Designing a nanobody against Nocardia PqqD

The site on coenzyme PQQ synthesis protein D (PqqD) from Nocardia poses a mixed chemical problem. A binder must find hydrogen-bond partners for the backbone of a strand, cover hydrophobic side chains and accommodate the acidic groups beside them. Every structure and binding effect described here comes from computation, with nothing measured.

Target sequence: MTPKQLADISVALQPHAVCRRTTSGLTMLFDRAKGVMYELNESASAIVELLSTDPMPVGQIVDTLCAQFEAPSEEIAADVQVFVDDFLEAGMLKTS

Starting nanobody: QVQLQESGGGLVQAGDSLRLSCTTSGSLSDFKSVGWFRQAPGEEREFGASIFRAGVLAYADSVKGRFTISRDNAKNTVYLQMNSLKAEDTAVYYCAAKTRYSRLDPEKNEYWGQGTQVTVSS

Predicted starting complex, target first:
């Protein structure tokens, strides 16, 4: 799947993926089904915060993060793609 | 072929700390994740902790708060700092790595070290 095709796909947190914001402002993501805790970095935390209420197209996630981070848009898009791929495989995200 | 070499295991007392190391034969950037599993005698291998290429850390509930996973990309090494060790942590600890690719052979997506024994006496 190309980056352009991925941009139109919407993703959402799975119902068993529970997020909680720490006092440092980063997010912990809990897999209630498998008993695994994920400590997210700054960009991953921002992604999960966007998904905490509603599904979102991957392209919209990228665009939103580009407004929040001072980094080349290509690097942001690559980071979002890696996160989405990893957490789809881990069963923490779903496509919608 | 990817090779993983664990070190740092040993015999310690409850409450002690140990630091395990896993050195990979290739760049850590070639893996989607590198982590640690453990297996006590007569039990199934269970997940301990993992670090993803993007820097996300994953921990099993049983070790969260006591174990810390980290990495040194320049040394192609992943570390597991184990604090406040308990007798129940006694196990063989295996380094495991998942690659980003194998379309023809799923078994080549996962590589395992030989394991290092951790024994915690009370």
């Amino acid at each position: 799947m190309t980056p352009k095709q991925l941009a139109d796909i919407s993703v959402a947190l799975q119902p068993h993926a529970v997020c909680r914001r720490t006092t440092s402002g980063l997010t912990m993501l809990f897999d209630r089904a498998k008993g695994v805790m994920y400590e997210l970095n700054e960009s991953a935390s921002a992604i999960v915060e966007l998904l905490s209420t509603d599904p979102m197209p991957v392209g919209q996630i990228v665009d939103t993060l580009c407004a929040q981070f001072e980094a080349p848009s290509e690097e942001i898009a690559a980071d979002v793609q890696v996160f989405v791929d990893d957490f789809l495989e881990a069963g923490m995200l779903k496509t919608s | 072929q990817v090779q993983l070499q664990e070190s740092g295991g040993g015999l310690v007392q409850a409450g002690d700390s140990l630091r395990l190391s896993c050195t990979t034969s290739g760049s850590l950037s070639d893996f989607k994740s590198v982590g640690w599993f453990r297996q006590a005698p007569g039990e199934e291998r269970e997940f301990g902790a993992s670090i993803f290429r993007a820097g996300v850390l994953a921990y099993a509930d049983s070790v969260k708060g006591r174990f810390t996973i980290s990495r040194d990309n320049a040394k192609n090494t992943v570390y597991l700092q184990m604090n406040s060790l308990k007798a129940e942590d006694t196990a063989v600890y295996y380094c495991a790595a998942k690659t980003r690719y194998s379309r023809l052979d799923p078994e080549k997506n996962e590589y395992w070290g030989q394991g290092t024994q951790v024994t915690v006496s009370s």

Residues are numbered sequentially along each chain, not by an antibody scheme. At the start, binder Leu57, Tyr59 and Asp61 pair backbone to backbone with target Glu39, Met37 and Gly35. Phe52, Val56 and Ala58, in the binder's CDR2 loop, gather around target Tyr38. Each variant is compared with the parent, the best design up to that point.

Is the L104I variant a gain or a loss for binding? It is a predicted gain, and it becomes the parent. Neither leucine nor isoleucine at this CDR3 position keeps steady contact with the target. Elsewhere, binder Arg53 comes to rest against target Val82, so the benefit may be indirect.

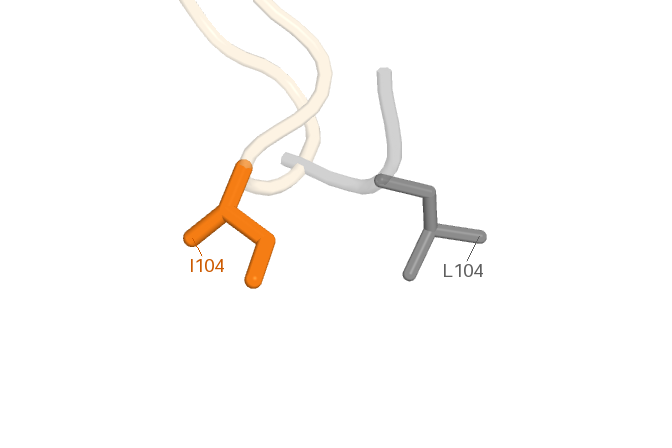
L104I with the old binder laid onto the new pose, the old side chain gray and the new one orange; target residues, blue in other close-ups, are too distant to appear. Here and below, any dashes link polar atoms that lie close in one sampled model; the text follows the consensus of the predictions, so the two can differ.

True or false: the K32D variant is predicted to bind less tightly than the parent. True, and by a large margin. Lys32, in the binder's CDR1, forms a salt bridge with target Glu89, whereas the variant has no reliable bound pose. Aspartate probably replaces that attraction with repulsion from an acidic helix, and lysine stays.

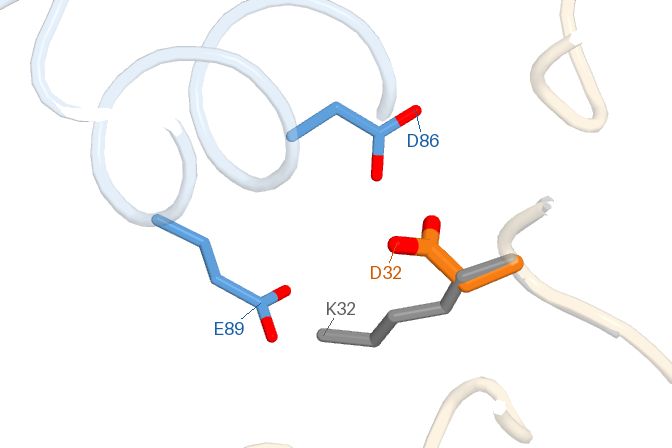
K32D laid onto the parent's pose, with target Asp86 and Glu89.

How would you characterise the binding outcome of A58M? Predicted binding is impaired, so the parent stands. Binder Ala58 touches target Tyr38, and methionine reaches target Val36 as well. Binder Leu57 and Tyr59 add contacts with target Glu39 and Met37, but a salt bridge that the parent makes from Lys64 to target Glu39 disappears. The longer side chain may shift the fit along the strand at a cost that the extra contacts cannot repay.

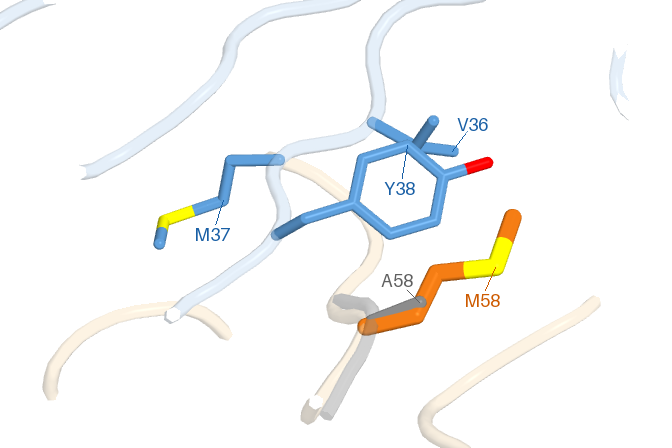
A58M with target Val36, Met37 and Tyr38.

How would binding shift if the binder took on A58I? It is expected to weaken sharply, and the mutation is dropped. Where alanine sat against target Tyr38, isoleucine yields no dependable complex. Its side chain branches right next to the backbone, which may prevent the neighbouring binder residues from pairing with the target strand.

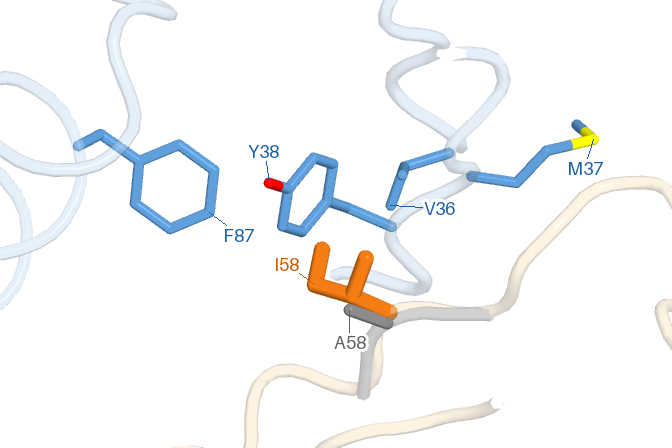
A58I laid onto the parent's pose, with target Val36, Met37, Tyr38 and Phe87.

Would you call F52K a gain or a loss for binding? It is a large predicted loss. The ring of binder Phe52 lies against target Tyr38 and Asp86, spanning strand and helix, and with lysine no convincing pose emerges. A positive charge might seem to suit the aspartate, but it apparently cannot replace a broad, flat packing surface.

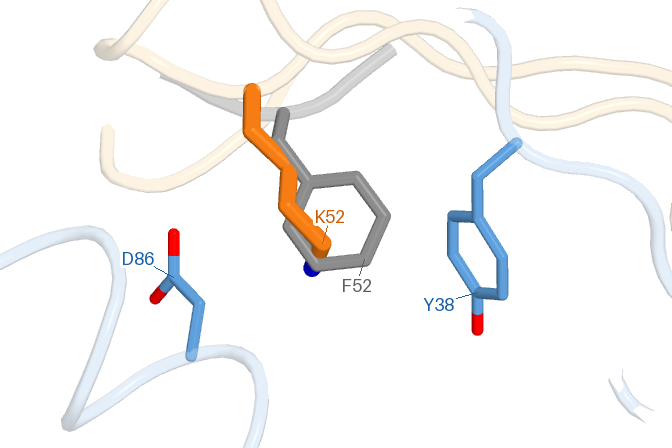
F52K with target Tyr38 and Asp86.

True or false: the F52T variant has weaker modelled binding than the parent. True, it is far weaker, and Phe52 is retained. The variant cannot be placed on the target with confidence. Threonine is small and polar, and probably too short to fill the space that the ring occupies between target Tyr38 and Asp86.

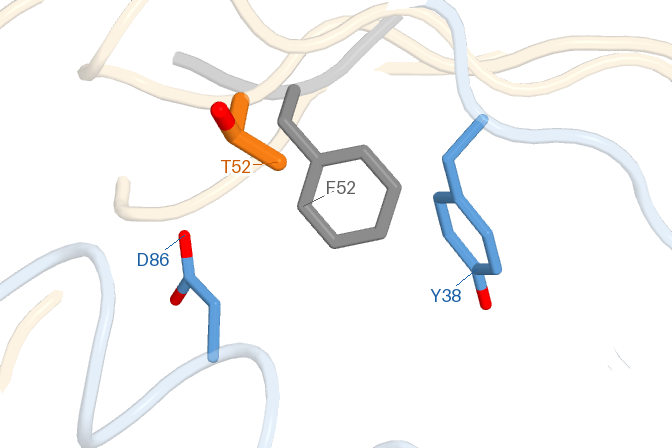
F52T with target Tyr38 and Asp86.

What is the binding outcome of A58F? Computed binding is severely impaired, and alanine stays. An aromatic ring could in principle stack on target Tyr38, but here the small alanine contact gives way to no credible bound arrangement. Together with methionine and isoleucine, this suggests that binder position 58 has little room to spare.

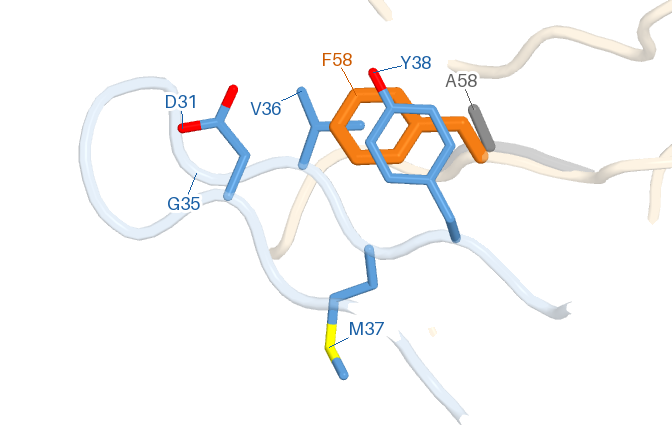
A58F laid onto the parent's pose, with target Asp31, Gly35, Val36, Met37 and Tyr38.

What would happen to binding if the binder carried R53Y? It is predicted to weaken greatly, so the parent is kept. Arg53, in CDR2, leans on target Val82 in the parent, while the tyrosine variant has no well-defined pose. A flexible, positive side chain may suit this acidic helix better than a rigid, neutral ring, although Arg53 shows no salt bridge.

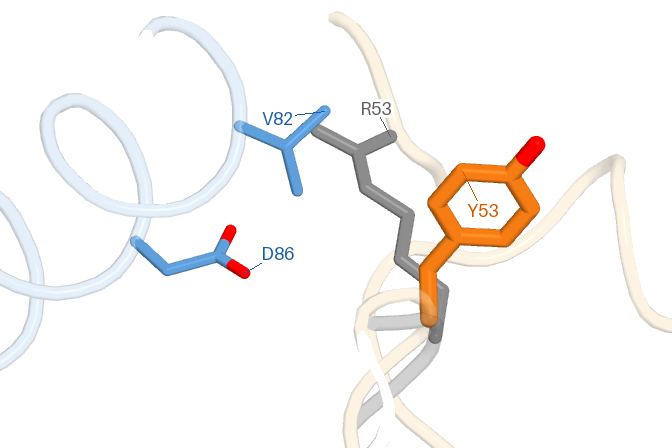
R53Y with target Val82 and Asp86.

Is R53Y combined with L57Q a gain or a loss? The pair is a heavy predicted loss, and neither mutation is kept. With no trustworthy pose, neither the contact of binder residue 53 with target Val82 nor the backbone bond of residue 57 to target Glu39 can be traced. R53Y alone is already very damaging, so this shows only that glutamine does not rescue it.

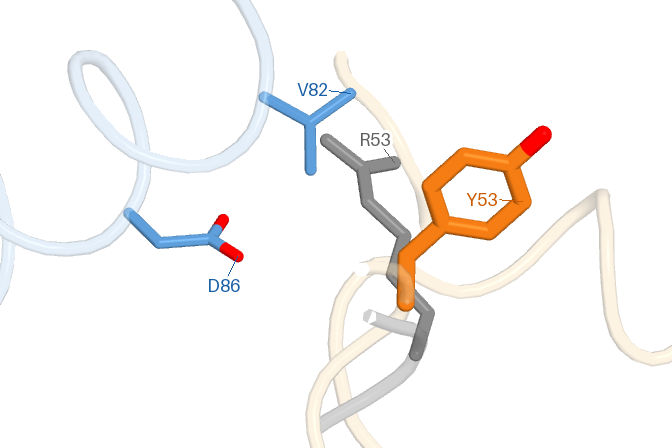
R53Y in the double variant, with target Val82 and Asp86.

True or false: the Y101R variant is expected to bind less tightly than the parent. False; it is predicted to bind more tightly and becomes the parent, carrying L104I with it. This CDR3 position has no persistent target contact before or after, so contacts do not explain the gain. Longer-range attraction between arginine and the acidic target surface is one possibility.

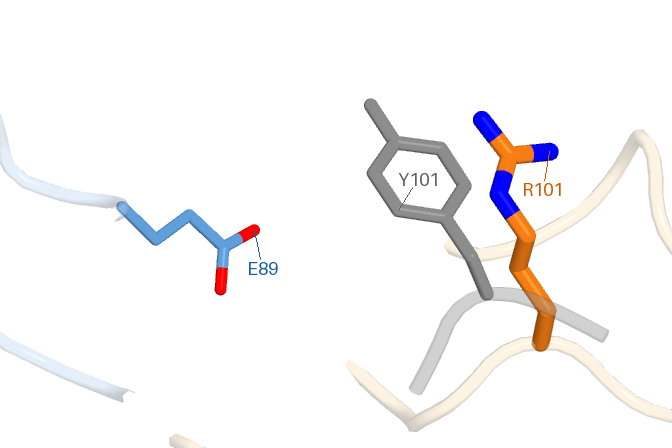
Y101R with target Glu89.

How would you describe binding after K32R and L57F together? It is essentially unchanged in the prediction, and neither is carried forward. Binder Lys32 bridges only to target Glu89, while arginine forms salt bridges with Asp85, Asp86 and Glu89 and presses against the latter two. Binder Phe57 keeps leucine's backbone bond to target Glu39. Added salt bridges may earn little because charged groups must shed water to pair, or the two mutations may offset each other.

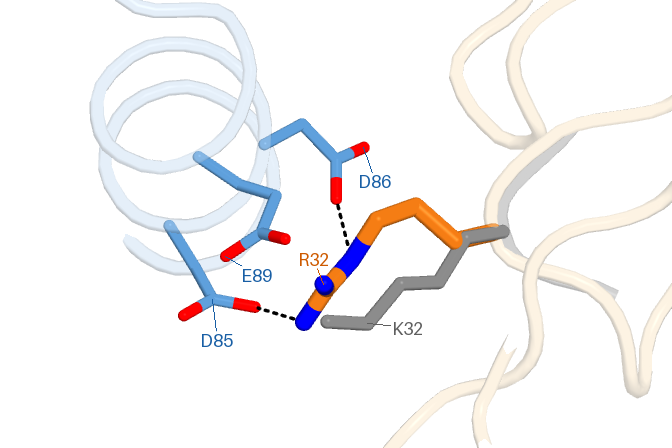
K32R with target Asp85, Asp86 and Glu89.

How would binding respond to F52V together with G55R? It is expected to fall steeply, and both are discarded. In the parent, Phe52 covers target Tyr38 and Asp86, and Gly55 only grazes target Asn41; the variant finds no reliable pose. Losing the ring could be enough, given the other replacements at position 52. Arginine might also strain the CDR2 loop where glycine was, but its effect is not isolated.

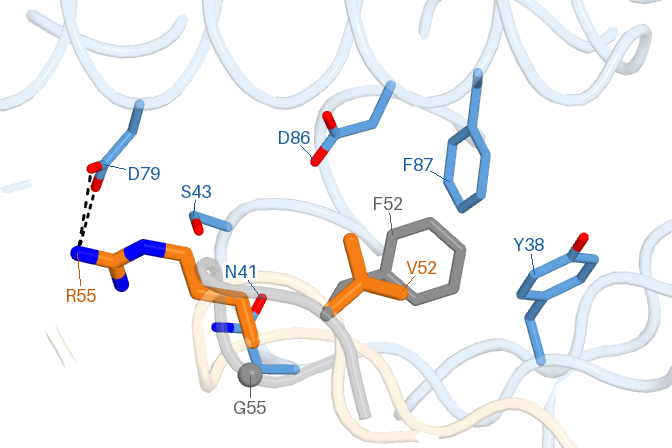
F52V and G55R with target Tyr38, Asn41, Ser43, Asp79, Asp86 and Phe87.

In your view, is A58P a gain or a loss for binding? It is a computed loss, and Ala58 remains. Proline still touches target Tyr38, but binder Arg53 loses its contact with target Val82. Although compact, proline restricts the backbone and may distort the segment that pairs with the target strand.

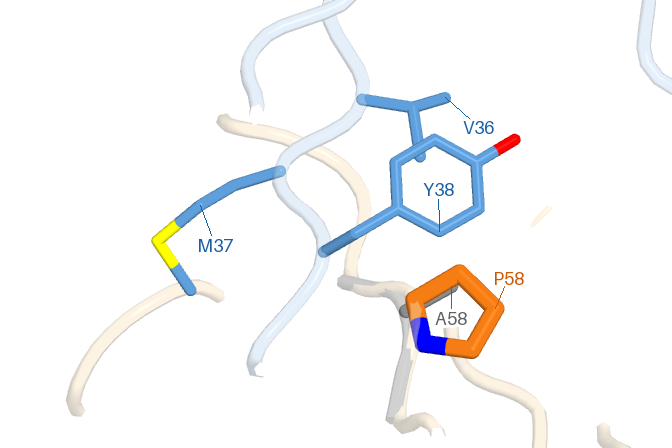
A58P with target Val36, Met37 and Tyr38.

True or false: L57K loosens predicted binding relative to the parent. False; modelled binding tightens, and this variant is the new parent. Lysine keeps leucine's backbone hydrogen bond to target Glu39. Elsewhere, binder Lys32 gains contact with target Asp86 and binder Arg53 leaves target Val82. A positive charge near Glu39 plausibly helps, though Lys57 makes no salt bridge.

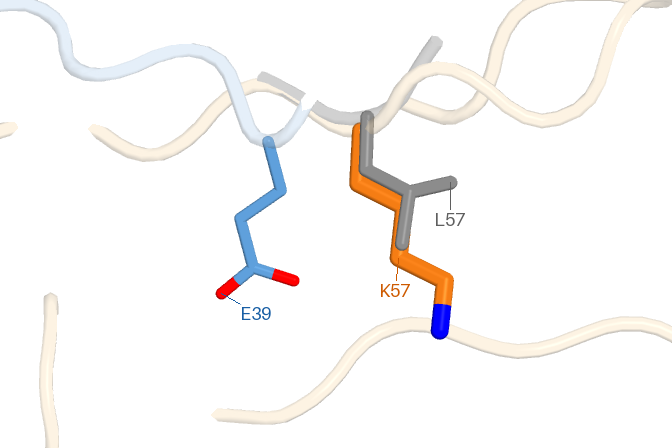
L57K with target Glu39.

What binding outcome follows from V56I with S102P? Predicted binding improves, and both mutations join the parent. Binder Val56 touches target Tyr38 and Leu40 in the outgoing parent, while isoleucine, one carbon larger, also reaches Ala44, Phe83 and Phe87. Position 102, in CDR3, has no lasting target contact as serine or proline. Better filling of a hydrophobic pocket is an appealing explanation, but neither mutation is tested alone.

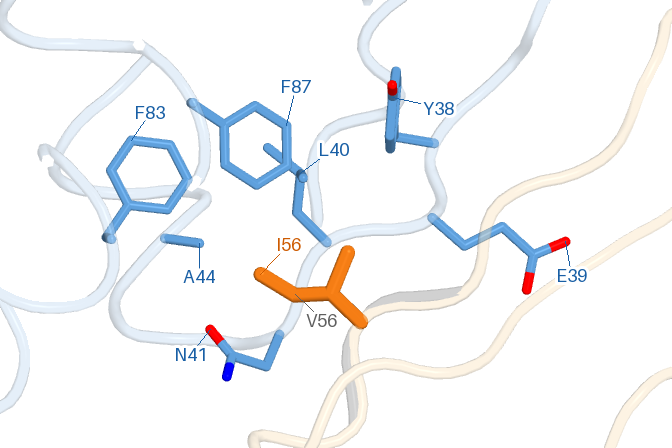
V56I with target Tyr38, Glu39, Leu40, Asn41, Ala44, Phe83 and Phe87.

How would binding shift with Y59F? It is predicted to stay about level, so tyrosine is kept. Either residue at binder position 59 bonds through its backbone to target Met37 and lies against target Glu39, suggesting that the hydroxyl adds little. Binder Phe52 loses contact with target Asp86 without an evident net penalty.

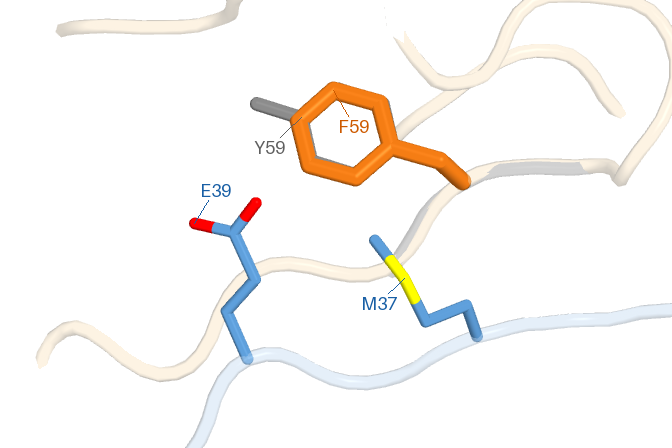
Y59F with target Met37 and Glu39.

The best design overall carries V56I, L57K, Y101R, S102P and L104I. It is predicted to bind far better than the starting nanobody, and its interface is modelled with confidence.

Final sequence: QVQLQESGGGLVQAGDSLRLSCTTSGSLSDFKSVGWFRQAPGEEREFGASIFRAGIKAYADSVKGRFTISRDNAKNTVYLQMNSLKAEDTAVYYCAAKTRRPRIDPEKNEYWGQGTQVTVSS

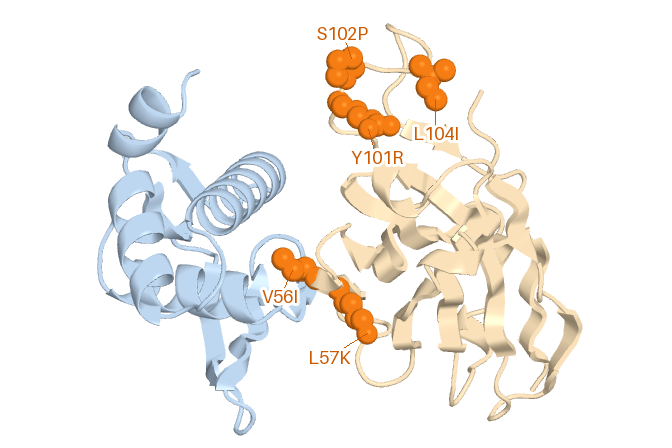
The whole final complex, with the target pale blue, the binder pale orange and the side chains that differ from the start as orange spheres.

The predictions favor a binder that pairs with the target's strand, using the backbones of Lys57, Tyr59 and Asp61 to meet target Glu39, Met37 and Gly35, with a further bond from the Ala54 backbone to target Asn41. Around target Tyr38, they favor an aromatic ring at binder position 52, a small alanine at 58 and a branched hydrophobic residue at 56, where isoleucine reaches target Ala44, Phe83 and Phe87. Either tyrosine or phenylalanine serves at 59. Binder framework residues Phe47 and Lys64 complete the packing on target Val36 and Met37.

Near the target's acidic groups, the predictions favor positive side chains. Binder Lys32 pairs with target Glu89, and in the final design the unmutated binder Arg100 pairs with target Asp86 and touches Val82. Arg53, Lys57 and Arg101 are also preferred in the binder, even without salt bridges of their own. The changes to avoid are an acid at 32, loss of the ring at 52, tyrosine at 53, and bulk or proline at 58.